Engineer: The target is a DUF3168 domain-containing protein from Cetobacterium: MIKEIAKLLNESELGYLASLGYSSEKSEGIFILDTNSQGVTNTSIEDSIQILVQVNDLVMDPYLKAKEISERIISILKEETGAYQVRSRYVGANSTLQIFSINFKIGGVR

The starting antibody Fv, numbered sequentially along each chain, is: VH: QVQLQESGPGLVKPSETLSLTCTVSGFSMSNFVLSWIRQPPGKGLEWIGYINSSGNTDFHSPLKSRVTISVDTSKNQFSLKLSSVTAADTAVYYCAKAQLMKTPSGHRSAVIFYWGQGTLVTVSS VL: DIQMTQSPSSLSASVGDRVTITCRASENIHGLLAWYQQKQGKAPKLLLYAADTERDGVPSRFSGSGSGTDYTLTISSLQPEDFATYFCQHHGQSPWTFGQGTKLEIK

Co-folded model of the target and the binder:
Amino acid sequence: MIKEIAKLLNESELGYLASLGYSSEKSEGIFILDTNSQGVTNTSIEDSIQILVQVNDLVMDPYLKAKEISERIISILKEETGAYQVRSRYVGANSTLQIFSINFKIGGVR
Amino acid sequence: QVQLQESGPGLVKPSETLSLTCTVSGFSMSNFVLSWIRQPPGKGLEWIGYINSSGNTDFHSPLKSRVTISVDTSKNQFSLKLSSVTAADTAVYYCAKAQLMKTPSGHRSAVIFYWGQGTLVTVSS
Amino acid sequence: DIQMTQSPSSLSASVGDRVTITCRASENIHGLLAWYQQKQGKAPKLLLYAADTERDGVPSRFSGSGSGTDYTLTISSLQPEDFATYFCQHHGQSPWTFGQGTKLEIK
Repeated sequence: MIKEIAKLLNESELGYLASLGYSSEKSEGIFILDTNSQGVTNTSIEDSIQILVQVNDLVMDPYLKAKEISERIISILKEETGAYQVRSRYVGANSTLQIFSINFKIGGVR
Repeated sequence: QVQLQESGPGLVKPSETLSLTCTVSGFSMSNFVLSWIRQPPGKGLEWIGYINSSGNTDFHSPLKSRVTISVDTSKNQFSLKLSSVTAADTAVYYCAKAQLMKTPSGHRSAVIFYWGQGTLVTVSS
Repeated sequence: DIQMTQSPSSLSASVGDRVTITCRASENIHGLLAWYQQKQGKAPKLLLYAADTERDGVPSRFSGSGSGTDYTLTISSLQPEDFATYFCQHHGQSPWTFGQGTKLEIK
């Protein structure tokens, strides 16, 4: 699931490599985390996924850049995947990074 | 959706200038990295150079003194010129579109996702 | 310019075999390596980039690994359609040089 999302994002010209897992809180990039998998019914599951968009303070207008990338990712998720309950929030700055979080759910079959 | 098509003369005389055009569609002319690559018959791939949307260029060092790469954004066209050609410049010539990706370690990179069909250019008297 | 050296230059294998092709860079390229497949008479196609990241639509039998100067492409169970020439390329800081290629022939 998260691997297919990474491939989709990497082909969308977002300017950063979309990576599985979190490498460092000081690294800029797009990070895809599978935070939970729950049974919704006996035959279906629901994965909770987080995408972090982190842009370095040294980039011109890093908040606006991170926001723009996040909005593009949300559009891709809604148009190209079965993602639902898609929410984004500005996490804030961490040292030299501007950070947005996109949280969503995606269904599957056991 | 991304399309690239090379065009130009198939035959060029020694000492003259090889001139090729790549006509493109399916991506923004305000954000691109376009490379030229060649392949002599039966041999490997040789990267020639690139141009990006800021007008920056770089070239394979042995070819640098003979190569010009340019873009006409109003026509969606890229141009390759290679001067003073010899039989060693006989090859299939490709244009190819890359995507810029910055890695978590901070390294900038350009990955070729799309290739044109290629066009054979023969250098012969 | 960074030199990319592939090994072997050619190789024969049977359907179902595990195949490994190596690529060595003349200096550290920090995992910024792509692999391309080229079938005879066709343009190359991107298989992997960033050493181990698959392009969408690439079969799972293709995998990449490596770091520093040494990288590998592995085909875990060779199929008839995998008969092709394979090229590596570093894709970090330009110039973006290719390896000389590995021709894979199916017995």

Analyst: All structures and binding effects here are computed, not measured, and may be mistaken.

Engineer: What do VH Thr103Arg and VL Thr53His together do to the strength of the complex?

Analyst: They are predicted to weaken it. Thr103 in CDR-H3 grazes target Leu17 and Glu28, and Thr53 in CDR-L2 grazes target Asn10. Both replacements rest against Leu17. Polar groups may be poor company for that hydrophobic side chain, but the variant doesn't separate the edits. The starting design remains the template.

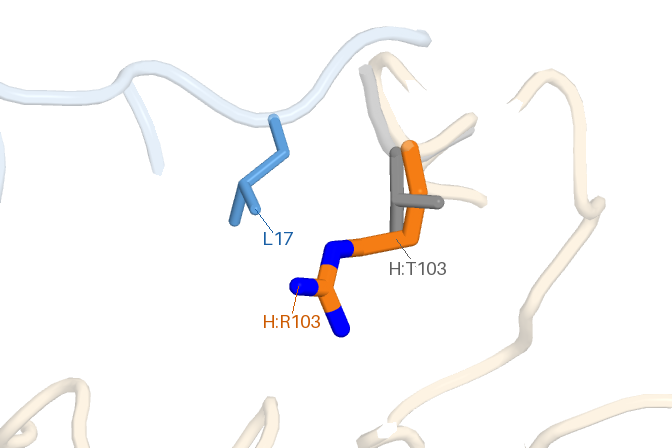
VH Thr103Arg beside target Leu17, with the old side chain gray, the new one orange and the target blue. Each close-up shows one of several predicted models, with close polar atoms joined by dashes; a bond that most other predictions lack is treated as absent in the text.

Engineer: Tell me whether VH Ser28Pro leaves the antibody binding better or worse than the template.

Analyst: Neither; predicted binding looks about equal. This CDR-H1 position has no lasting target contact as serine or proline, which probably explains the indifference. Ser28 stays.

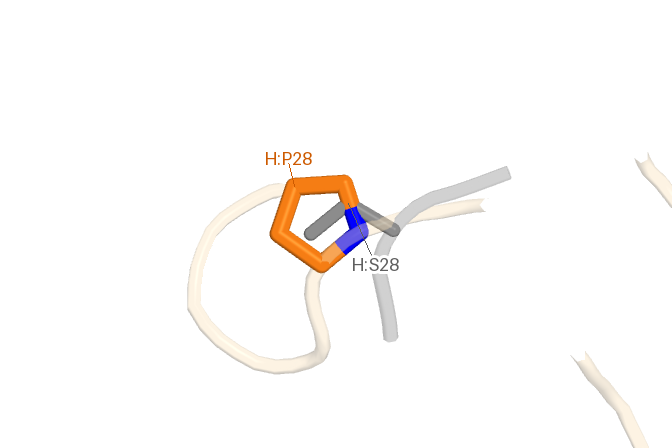
VH Ser28Pro, with no target residue close enough to draw.

Engineer: Which way do VH Gln99Arg and VH Phe113Tyr shift affinity?

Analyst: Downward; it is predicted to drop sharply. Both sit in CDR-H3. In the template, Gln99 hydrogen-bonds to the backbone of target Asn10 and lies against Glu11 and Glu13, while Phe113 also touches Glu11. The variant has no reliable binding position, so its contacts can't be read. Neither edit is kept.

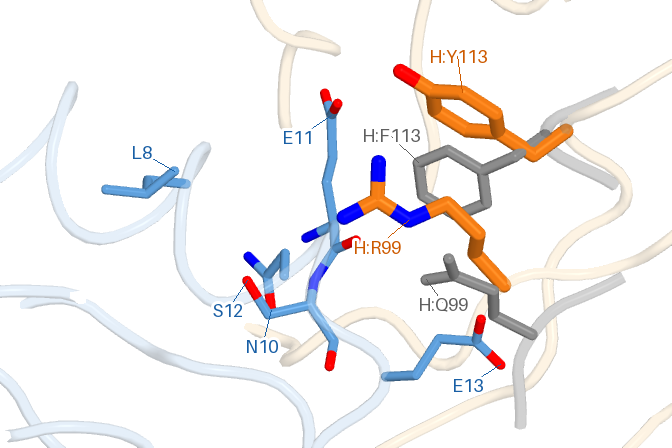
VH Gln99Arg and Phe113Tyr laid onto the template's pose, near target Asn10, Glu11 and Glu13.

Engineer: And VH Gln99Arg alone: good idea or bad idea for binding?

Analyst: Bad idea by the prediction; binding drops steeply. Arginine seems a natural partner for target Glu11 and Glu13, yet again no dependable pose emerges. This edit is damaging enough by itself, which leaves the effect of Phe113Tyr unknown. Gln99 stays.

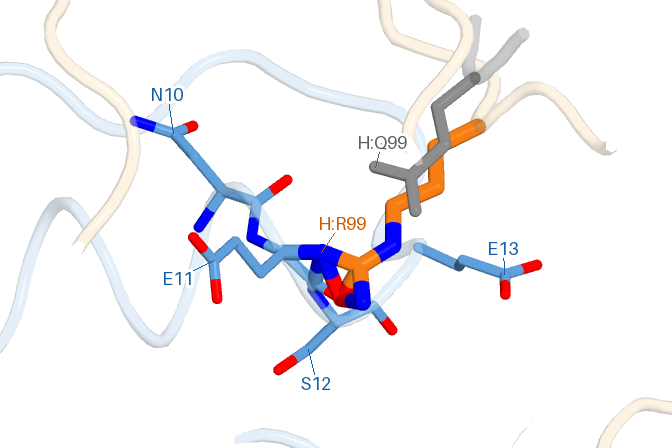
VH Gln99Arg near target Asn10, Glu11, Ser12 and Glu13.

Engineer: What do VH Leu100Ile and VH Met101Val do to the complex?

Analyst: They are expected to weaken it greatly. In the template's CDR-H3, Leu100 just brushes target Gly15, and Met101 lies against target Asn10 and Leu17. The variant's placement is uncertain. Both new side chains branch near the backbone, which might distort the loop, and valine lacks methionine's reach. Either edit could be responsible, and both are dropped.

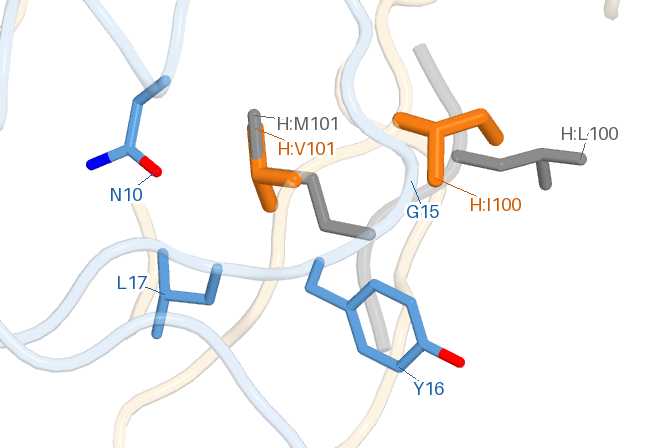
VH Leu100Ile and Met101Val laid onto the template's pose, near target Asn10, Gly15, Tyr16 and Leu17.

Engineer: With VL Tyr49Asn, does the antibody bind better or worse?

Analyst: Much worse, as modelled. Tyr49 is a framework residue that leans on target Asn10. With asparagine there, the antibody finds no convincing pose. I infer that a small polar side chain can't replace the ring's broad surface. The template is unchanged.

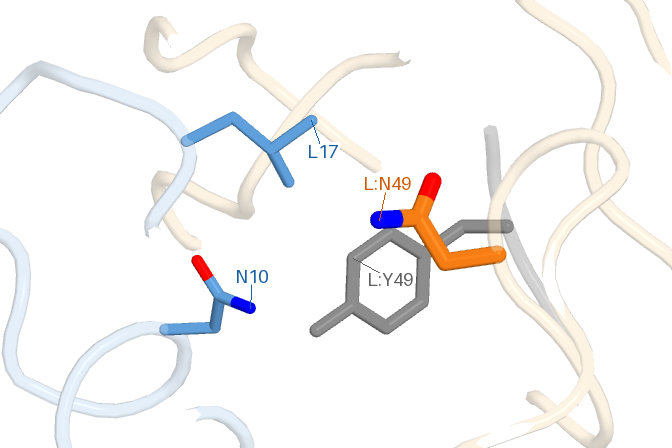
VL Tyr49Asn laid onto the template's pose, near target Asn10 and Leu17.

Engineer: Predict the direction of affinity with VL Tyr49Phe and VL Thr53Phe.

Analyst: Upward; affinity is expected to rise. Phe49 keeps tyrosine's contact with target Asn10 and adds Leu17. Phe53 trades threonine's faint touch on Asn10 for contact with target Leu17 and Ser19. Nonpolar rings plausibly shelter the leucine well, though neither edit can be credited alone.

Elsewhere, VH Phe113 reaches Asn10, and VL Arg55 settles against target Glu11 with a salt bridge, while VL Asp56 loses its backbone hydrogen bond to Glu11. This variant becomes the template.

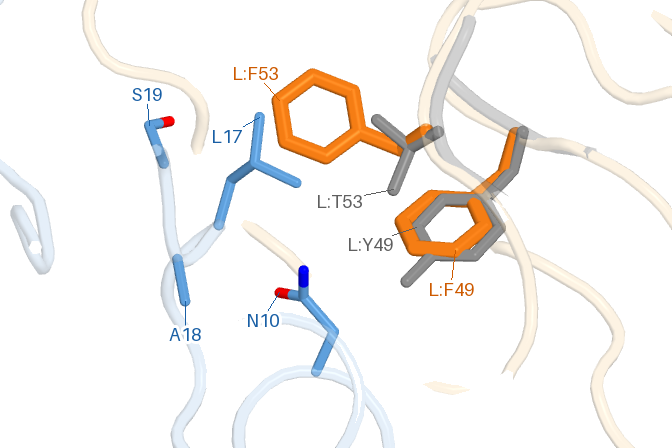
VL Tyr49Phe and Thr53Phe with target Asn10, Leu17, Ala18 and Ser19.

Engineer: VH Phe113Asn with VL Arg55Trp: good idea or bad?

Analyst: Bad idea; predicted binding falls a long way. Phe113 covers target Asn10 and Glu11, whereas asparagine only skims Glu13. In CDR-L2, Trp55 still touches Glu11 but cannot form arginine's salt bridge. Either loss could matter, and neither edit is kept.

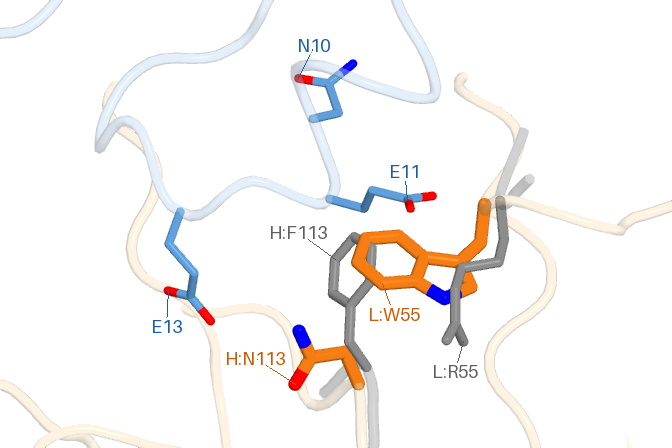
VL Arg55Trp and VH Phe113Asn with target Asn10, Glu11 and Glu13.

Engineer: What does VH Leu100Phe do to the strength of the complex?

Analyst: It is predicted to strengthen it. Leucine hardly reaches target Gly15, while phenylalanine sits against it. Glycine has no side chain, so a flat ring can probably lie close to its backbone. VL Asp56 regains its backbone hydrogen bond to target Glu11, although VH Phe113 leaves target Asn10 and VL Arg55 keeps only its salt bridge with Glu11. Phe100 joins the template.

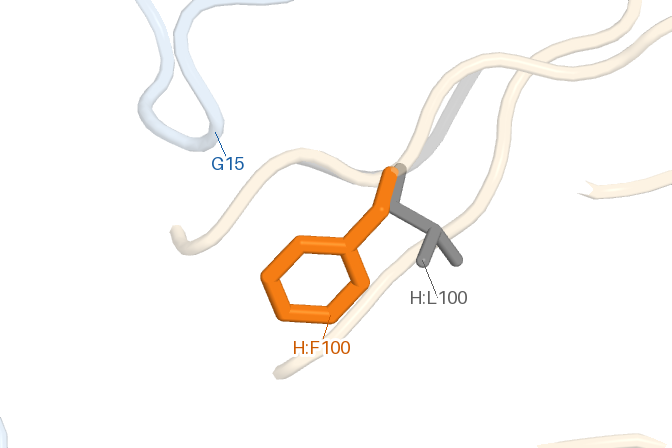
VH Leu100Phe beside target Gly15.

Engineer: How does a variant with VH Gln99Arg compare with this template at holding the target?

Analyst: Far worse in the prediction. This time the contacts are readable. Arginine keeps glutamine's hydrogen bond to the target's Asn10 backbone and its contact with Glu11 and Glu13. It adds a bond to the Glu11 backbone and salt bridges to both glutamates. VL Asp56 shifts from target Lys7 toward Glu11.

These attractive contacts don't explain the drop. Perhaps fitting arginine here and stripping water from the charges costs more than the bridges return. Gln99 stays.

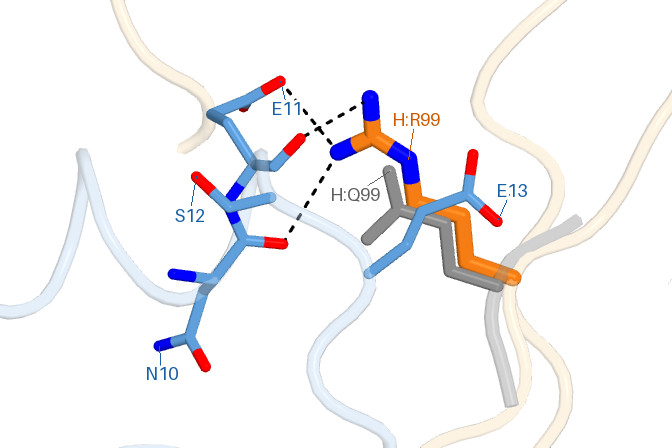
VH Gln99Arg with target Asn10, Glu11, Ser12 and Glu13.

Engineer: Which way does affinity move with VH Lys97Asn and VH Pro104Arg?

Analyst: Downward, with a large expected loss. In the template's CDR-H3, Lys97 forms a salt bridge with target Glu13, and Pro104 nestles against target Leu17 and Phe31. The variant gives no trustworthy pose. Asparagine removes the bridging charge, and arginine brings a charge to a hydrophobic patch, so either might be the cause. Both are discarded.

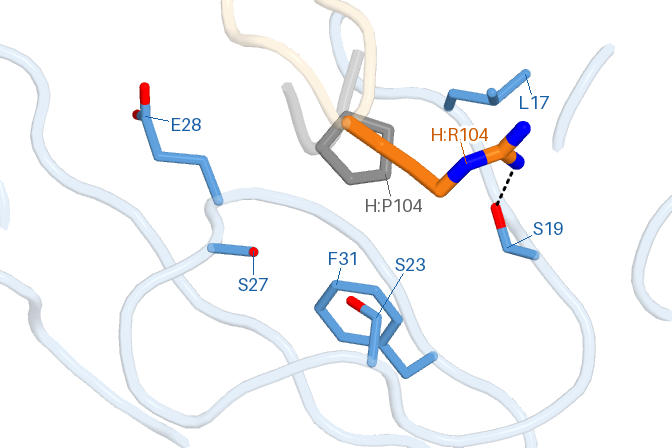
VH Pro104Arg near target Leu17, Ser27, Glu28 and Phe31.

Engineer: VH Pro104Val plus VL Asp56Ser: good or bad for binding?

Analyst: Neither, really. Predicted binding holds steady. Val104 keeps proline's contact with target Phe31, loses Leu17, and makes a backbone hydrogen bond to target Ser27. In CDR-L2, Ser56 removes aspartate's negative charge from beside target Glu4 and Glu11 and retains the backbone bond to Glu11, but loses contact with target Lys7. Gains and losses may cancel. The template stays as it is.

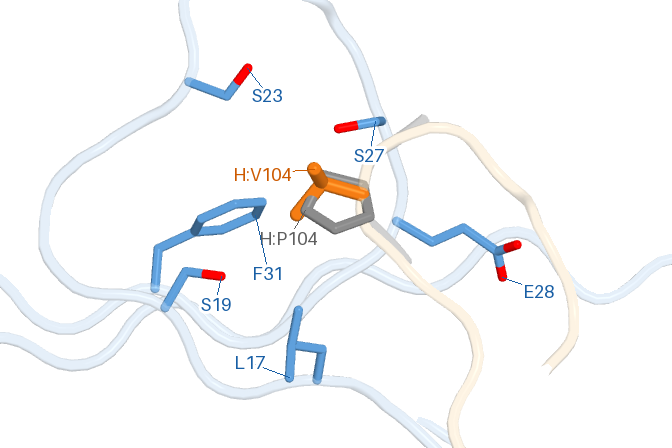
VH Pro104Val near target Leu17, Ser27 and Phe31.

Engineer: What do VH Gln99Phe and VL Asp56Ile do to the complex?

Analyst: They strengthen it, according to the prediction. Phe99 gives up glutamine's hydrogen bond to target Asn10 but still lies against Glu11 and Glu13. Ile56 removes the like charge, keeps the backbone bond to Glu11, and fits against the target's helix at Lys7, Leu8 and Glu11. VL Glu54 also gains close contact with Lys7.

Even charged residues have hydrocarbon stems, which may suit these nonpolar replacements. Their separate contributions are unknown, and both enter the template.

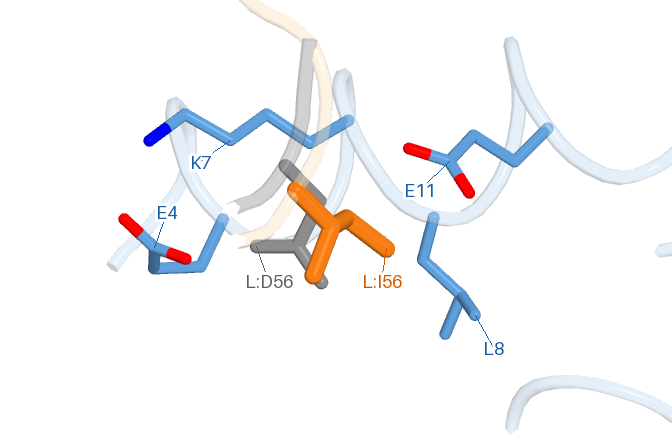
VL Asp56Ile with target Glu4, Lys7, Leu8 and Glu11.

Engineer: Tell me whether the antibody binds better or worse with VH Phe99Arg.

Analyst: Much worse, as computed. Arginine touches target Glu11 and Glu13 as phenylalanine does, adding salt bridges to both and a hydrogen bond to the Glu11 backbone. However, VH Phe100 loses its contact with target Gly15, and VL Ile56 its backbone bond to Glu11. Arginine may gain its contacts at its neighbours' expense. Phe99 stays.

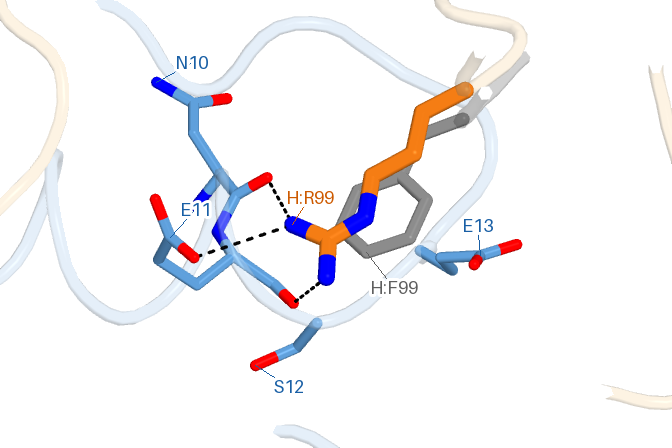
VH Phe99Arg with target Asn10, Glu11, Ser12 and Glu13.

Engineer: Which design comes out best overall?

Analyst: The current template, carrying VH Gln99Phe and Leu100Phe with VL Tyr49Phe, Thr53Phe and Asp56Ile. It has a confidently modelled interface and is predicted to bind far better than the start: VH: QVQLQESGPGLVKPSETLSLTCTVSGFSMSNFVLSWIRQPPGKGLEWIGYINSSGNTDFHSPLKSRVTISVDTSKNQFSLKLSSVTAADTAVYYCAKAFFMKTPSGHRSAVIFYWGQGTLVTVSS VL: DIQMTQSPSSLSASVGDRVTITCRASENIHGLLAWYQQKQGKAPKLLLFAADFERIGVPSRFSGSGSGTDYTLTISSLQPEDFATYFCQHHGQSPWTFGQGTKLEIK

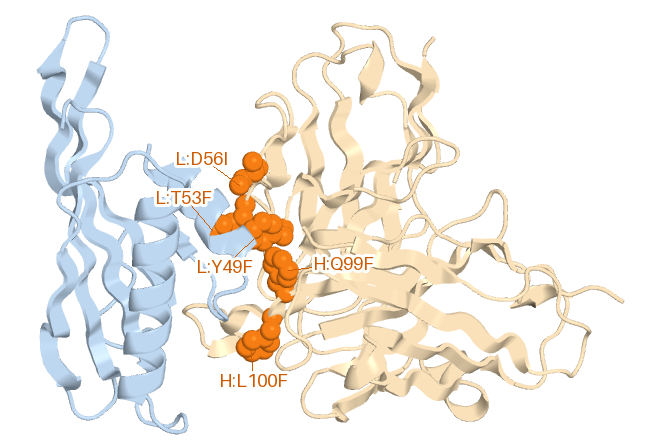
The whole final complex, with the target pale blue, the binder pale orange and side chains that differ from the start as orange spheres.

Engineer: So what does this target want from a binder?

Analyst: The predictions favor nonpolar cover from CDR-H3 and the CDR-L2 region. That means an aromatic ring at VH 100 over target Gly15, and rings at VL 49 and 53 around target Leu17, alongside VH Met101. The best design also sets VH Phe99, VH Phe113 and VL Ile56 against target Glu11, with compact VH Pro104 against target Phe31.

It retains salt bridges from VH Lys97 to target Glu13, VH Lys102 to Glu28, VL Glu54 to Lys3 and Lys7, and VL Arg55 to Glu11. Lys102 also pairs its backbone with that of target Gly15 and Leu17. None of these residues is edited alone, so their importance is inferred.

The predictions argue most clearly against arginine at VH 99, despite the nearby glutamates, and asparagine at VL 49. From paired edits only, they also discourage charged or polar replacements near target Leu17, branching close to the backbone at VH 100 and 101, and giving up existing salt bridges.